Editing a nanobody against a LuxR-type helix-turn-helix protein

The starting design was a 119-residue nanobody modelled against an HTH luxR-type domain-containing protein from Actinomycetes. Every structure and every effect on binding described here came from computational prediction, with nothing measured.

Target sequence: MASEIREHQVLRAVEFGLAGLLHRRDAGFEQIARAVVAAASGRAELPGAVTRRLLDQLRAVQRDVLGPRGLTVSGFTERELEVLRLLADGLDTAEVALKLNYSQRTVKNIIYGVMTRFGLRNRTHAVAYAIRGGAL

Starting nanobody: QVQLVESGGGLVQAGGSLRLSCTASGRTFSLLSMAWFRQAPGKEREFLATVVLRTGRTYYMDSVKGRFTISRDKGKNTVYLQMDSLKPEDTAVYYCTARDRFDLDVRYWGQGTQVTVSS

Residues are numbered sequentially along each chain, without an antibody numbering scheme. The nanobody sat over the target's loop from Gly90 to Asp92 and the helices around it. Binder Leu32 in CDR1 and Val52, Arg57 and Tyr59 in CDR2 gathered around target Asp89, while framework Phe47 and Met61 rested on target Glu95 and Leu98, respectively. In CDR3, Arg99 met target Gly90, Leu104 lay against target Thr124 and Val127, Asp105 paired with target Arg123, and Arg107 paired with target Asp92 and Glu95.

1. F102N left predicted affinity about the same. Both phenylalanine and asparagine at this CDR3 position only grazed target Thr124, so there was probably little to gain or lose. The starting design was kept.

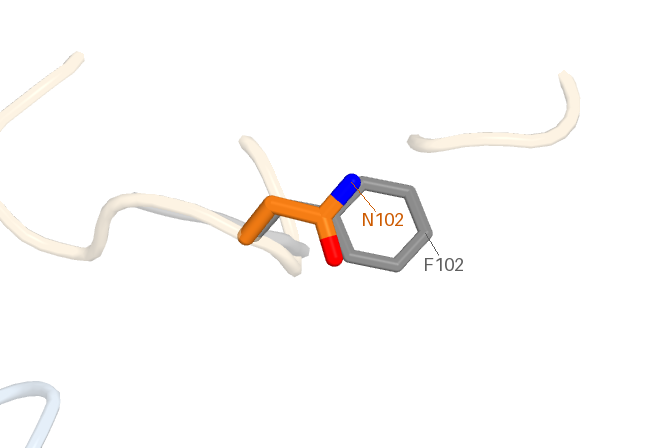
F102N, with no target residue close enough to draw; close-ups show old side chains in gray, new ones in orange and target residues in blue. Each close-up shows one of several predicted models, with close polar atoms joined by dashes; the discussion ignores those that don't recur across predictions.

2. With L32P, the modelled interface deteriorated sharply. Binder Leu32 had rested against target Asp89, whereas the proline variant could not be placed reliably on the target. Proline restricts the backbone and lacks an amide hydrogen, so it may have distorted CDR1 as well as removing leucine's contact.

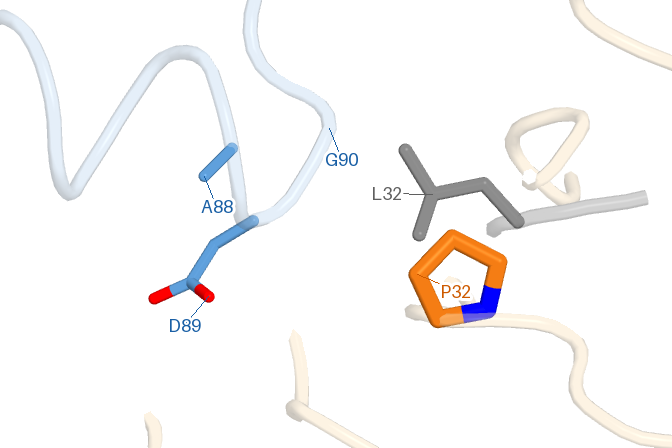
L32P beside target Ala88, Asp89 and Gly90.

3. L32N/R107G ranked far lower. The edits removed both the leucine lying against target Asp89 and the arginine that formed salt bridges with target Asp92 and Glu95. No dependable binding pose emerged, and either loss could have been responsible.

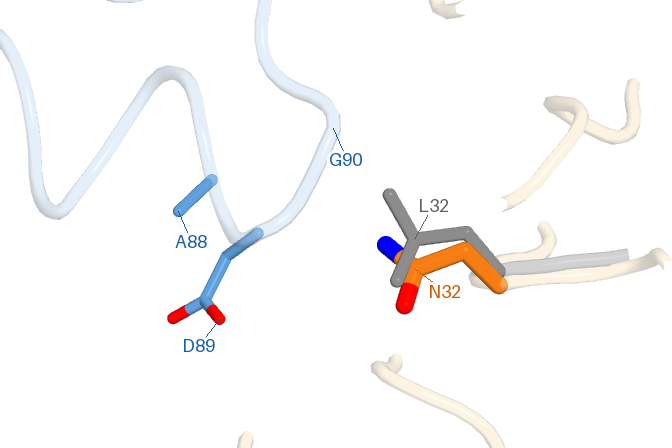
L32N, laid onto the earlier design's pose, near target Ala88, Asp89 and Gly90.

4. Y59E lowered predicted affinity. In CDR2, Tyr59 had covered target Leu86, Asp89 and Leu91 and hydrogen-bonded to Asp89. Glutamate still touched Leu86 and formed a salt bridge with target Lys99, but it also brought a negative charge close to Asp89. That repulsion may have outweighed the new pairing.

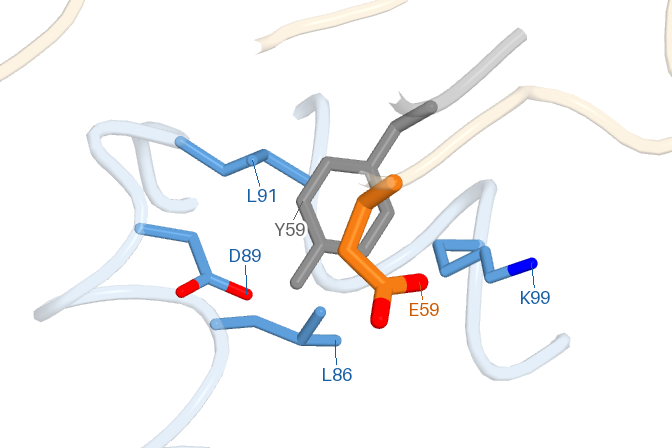
Y59E among target Leu86, Asp89, Leu91 and Lys99.

5. Y59T made the modelled interaction stronger. Threonine gave up the tyrosine's contacts and leaned on target Lys99. Binder Tyr60 gained a backbone hydrogen bond to that lysine, Ser33 bonded to the backbone of target Asp89, and Phe47 reached target Leu91, while Leu32 eased off Asp89. The Ser33 and Phe47 gains had also appeared with glutamate, so threonine's likely advantage was allowing this fit without adding an acid beside Asp89. This became the best design so far.

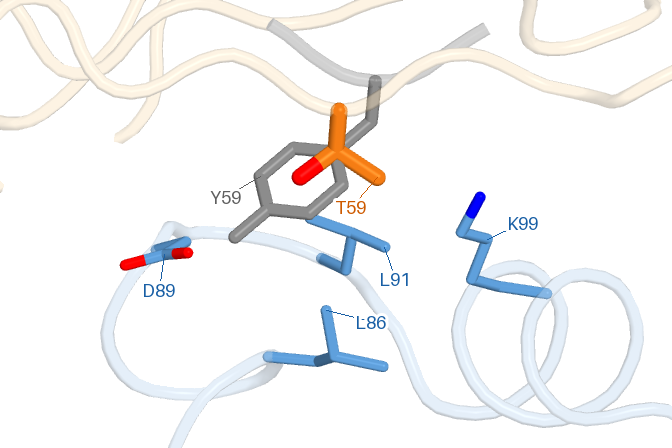
Y59T with target Leu86, Asp89, Leu91 and Lys99.

6. L32V, made on the Y59T design, ranked lower. Binder Leu32 now only brushed target Ala88, Asp89 and Gly90, and the shorter valine brushed Ala88 alone. Such light contacts hardly explain the drop, though leucine may also have helped shape CDR1.

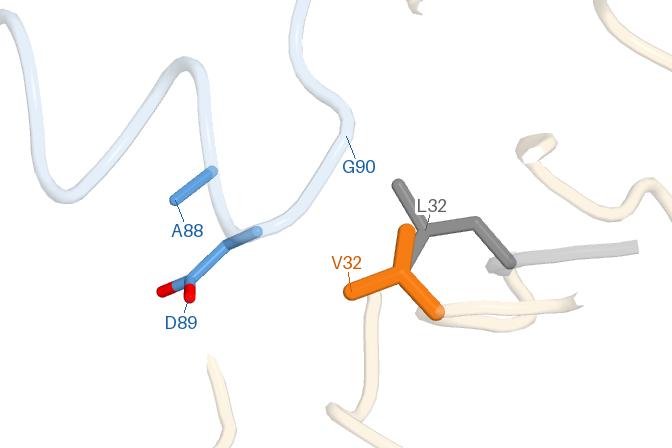
L32V next to target Ala88, Asp89 and Gly90.

7. Predicted affinity fell steeply with D105L/R107K. Binder Asp105 had paired with target Arg123, and Arg107 with target Glu95, but the variant had no trustworthy pose. Leucine cannot form a salt bridge, and lysine keeps arginine's charge with less reach and fewer hydrogen-bond donors. The design did not separate these effects.

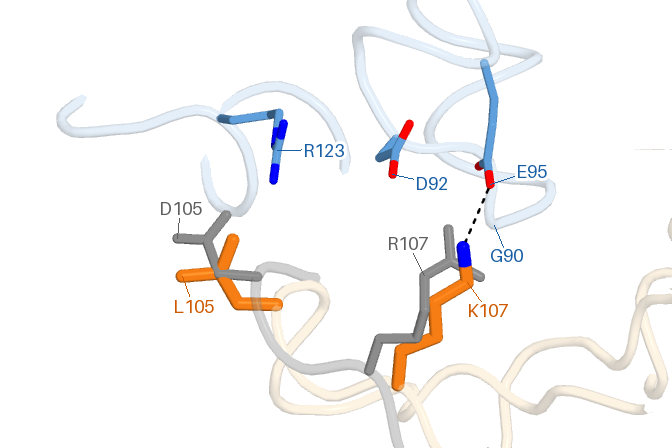
D105L/R107K with target Gly90, Asp92, Glu95 and Arg123.

8. F102W left the modelled interface essentially unchanged. The larger ring still only skimmed target Thr124. Together with the asparagine result, this suggested that binder position 102 contributed little, and Phe102 stayed.

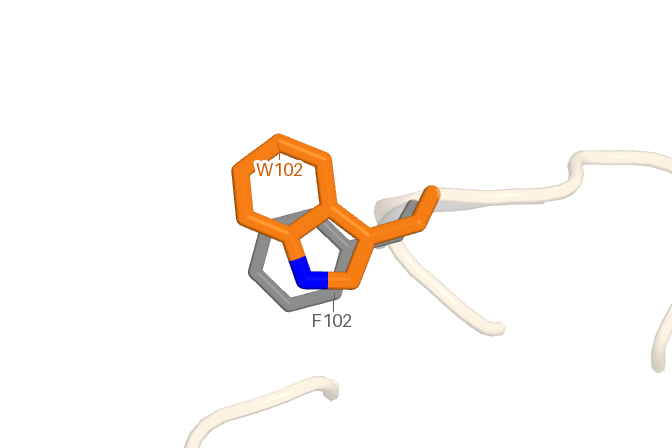
F102W, with no target residue near enough to be drawn.

9. S33M made the modelled interaction much weaker. In CDR1, Ser33 had hydrogen-bonded to the backbone of target Asp89, and with methionine the complex could not be modelled with confidence. A side chain that long probably had no room so close to the target's main chain.

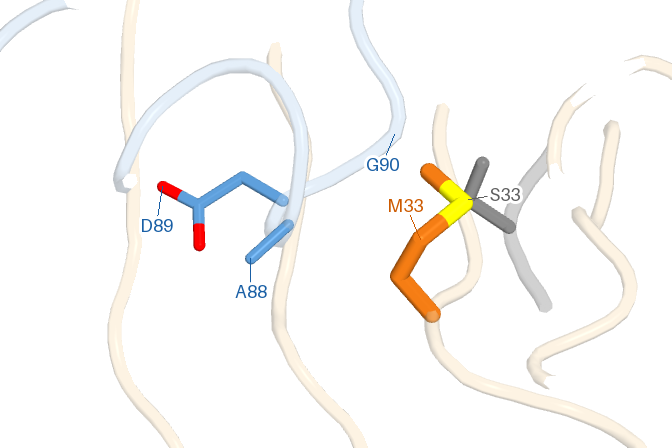
S33M facing target Ala88, Asp89 and Gly90.

10. S33P/R57N ranked far below the best design so far. Both original residues had engaged target Asp89, Ser33 through a hydrogen bond to its backbone and Arg57 through a salt bridge. The variant's placement was uncertain. A constrained CDR1, the missing positive charge or both could account for the result.

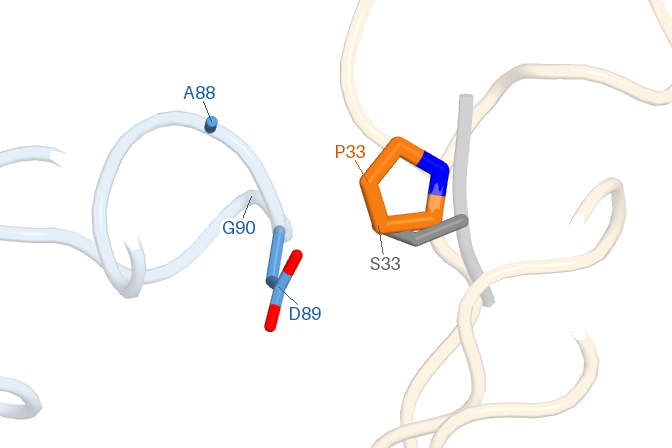
S33P, overlaid on the earlier design's pose, beside target Ala88, Asp89 and Gly90.

11. The modelled interface deteriorated with L104Y. Tyrosine kept the CDR3 leucine's backbone hydrogen bonds to target Arg123 and Thr124 and its packing against Thr124 and Val127, and it also reached target Leu87. Binder Phe37, Thr59 and Arg107 gained contacts too. The contacts therefore did not explain the decline, although the bulky, rigid ring may have fitted less comfortably than leucine.

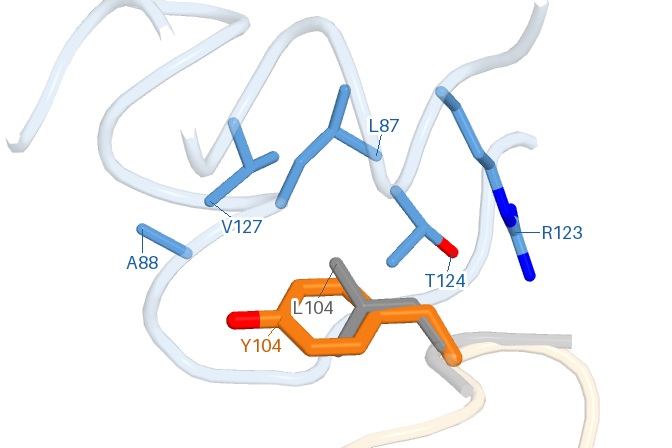
L104Y against target Leu87, Ala88, Arg123, Thr124 and Val127.

12. V52N/R99K raised predicted affinity. In CDR2, Val52 had simply rested on target Asp89, whereas asparagine kept that contact and hydrogen-bonded to both Asp89 and the backbone of target Ala88. In CDR3, the new lysine lost arginine's hydrogen bond to the backbone of target Gly90 but formed a salt bridge with target Asp92, still lying near the like charge of target Arg123. Binder Thr50 engaged target Asp89 and Leu32 settled on target Ala88, while Arg107 lost its pairing with target Glu95. Both edits plausibly suited this acidic surface, but neither was tested alone. They joined Y59T in the best design so far.

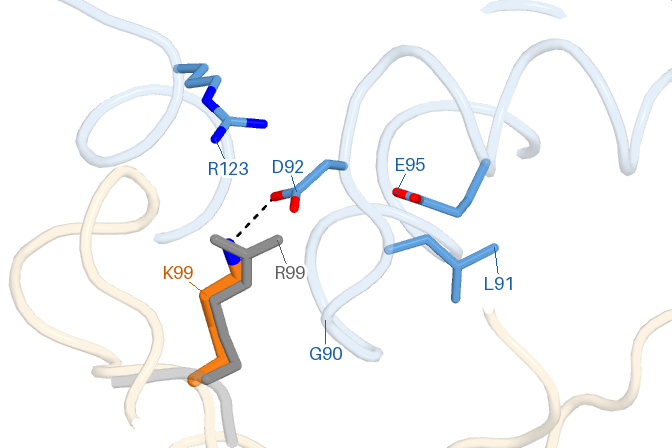
R99K near target Gly90, Leu91, Asp92, Glu95 and Arg123.

13. With R57W/D105Q, the modelled interaction became far weaker. Binder Arg57 had paired with target Asp89 while lying against the like-charged target Arg85, and Asp105 had paired with target Arg123. Neither replacement held a consistent contact, and binder Leu104 also lost its backbone hydrogen bond to Arg123. Losing the salt bridges was the likely cause, though each edit's share was unknown.

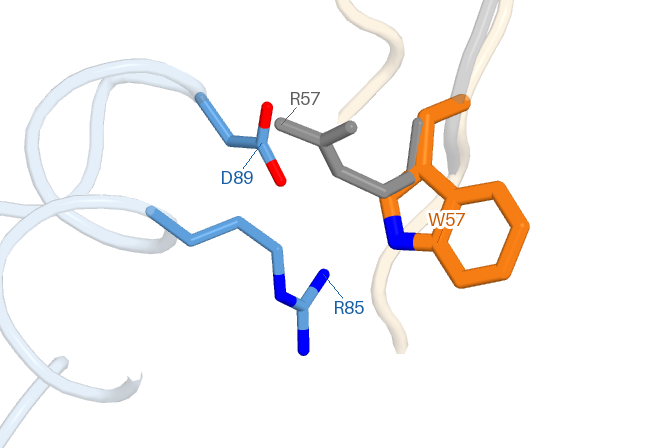
R57W beside target Arg85 and Asp89.

14. S33A improved the modelled interface. Alanine gave up serine's hydrogen bond to the backbone of target Asp89 and nestled against that residue. Given the methionine result, small size seemed to matter more here than a hydroxyl, perhaps because binder Thr50 and Asn52 now supplied hydrogen bonds nearby. S33A was carried into the best design so far.

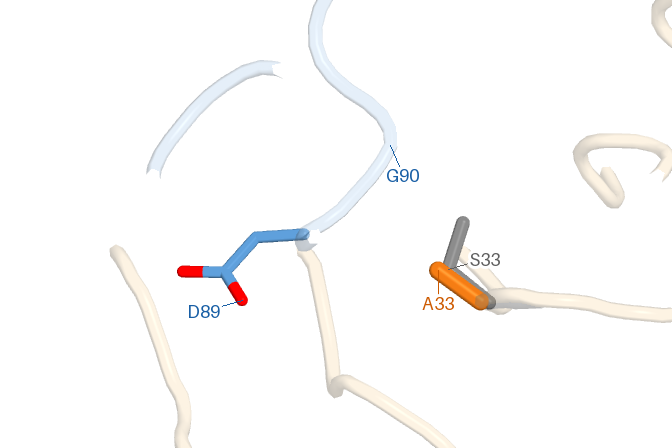
S33A at target Asp89 and Gly90.

15. L53W/V106K ranked about level with the best design so far. Neither position, one in CDR2 and one in CDR3, touched the target consistently before or after. Binder Thr50 gained contact with target Leu91, while Arg54 left target Ile131 and Thr59 lost a hydrogen bond to target Asp89. The edits were not kept.

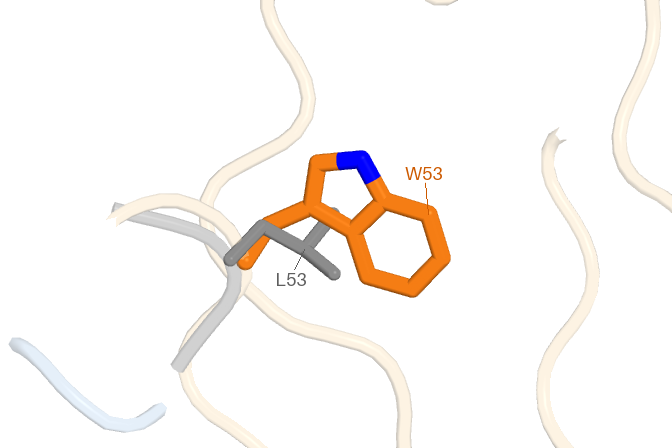
L53W, with no target residue within drawing range.

16. L104S gave a much lower predicted affinity. Serine hydrogen-bonded to target Arg123 and Thr124 through both backbone and side chain, but lost leucine's packing against those residues and Val127. Binder Ala33 also slipped off target Asp89. The extra polar bonds apparently could not replace a well-fitting nonpolar side chain, and with tyrosine also ranking lower, leucine looked the best match of those tried.

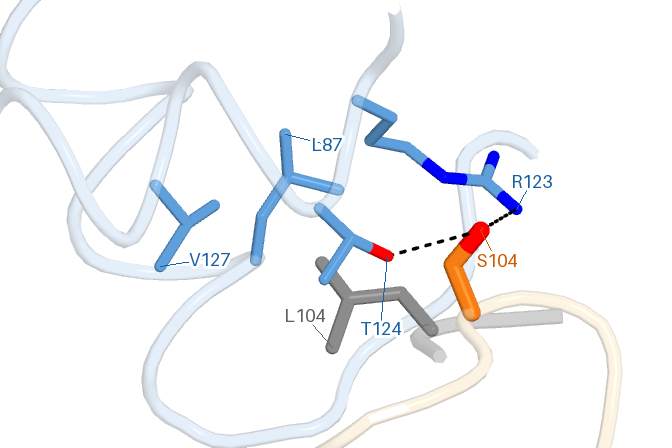
L104S with target Leu87, Arg123, Thr124 and Val127.

The best design overall was design 14, carrying S33A/V52N/Y59T/R99K. It ranked far higher than the start, and its interface was predicted with confidence.

Final nanobody: QVQLVESGGGLVQAGGSLRLSCTASGRTFSLLAMAWFRQAPGKEREFLATVNLRTGRTTYMDSVKGRFTISRDKGKNTVYLQMDSLKPEDTAVYYCTAKDRFDLDVRYWGQGTQVTVSS

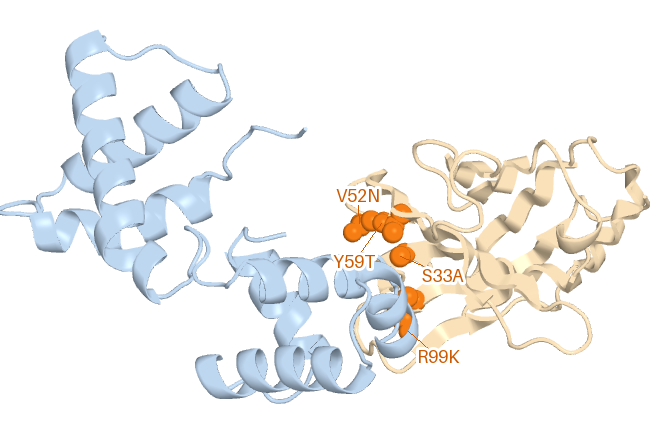
The final complex, with the target in pale blue, the binder in pale orange and side chains that differ from the start as orange spheres.

Around target Asp89, the predictions favored a close, largely polar fit: a small alanine at binder position 33, hydrogen bonds from Thr50, Asn52 and Thr59, and a salt bridge from Arg57, with Leu32 against neighboring Ala88. Across the target's loop, they favored binder Lys99 and Arg107 facing Asp92. At target Arg123, Thr124 and Val127, they favored the negative charge of binder Asp105 beside the medium-sized, nonpolar Leu104. Framework Phe37, Phe47, Tyr60, Met61 and Asp62 completed the interface along the target's stretch from Leu91 to Lys99. Support for binder positions 52, 57, 99, 105 and 107 came only from paired edits, so their individual roles were less certain.

The predictions argued against replacing binder Leu32, putting a long side chain at 33 or an acid at 59, and using a large ring or a small polar residue at 104. Every design that removed one of the charges at binder positions 57, 105 or 107 also ranked far lower. Positions 53, 102 and 106 tolerated the edits tried but offered no predicted gain.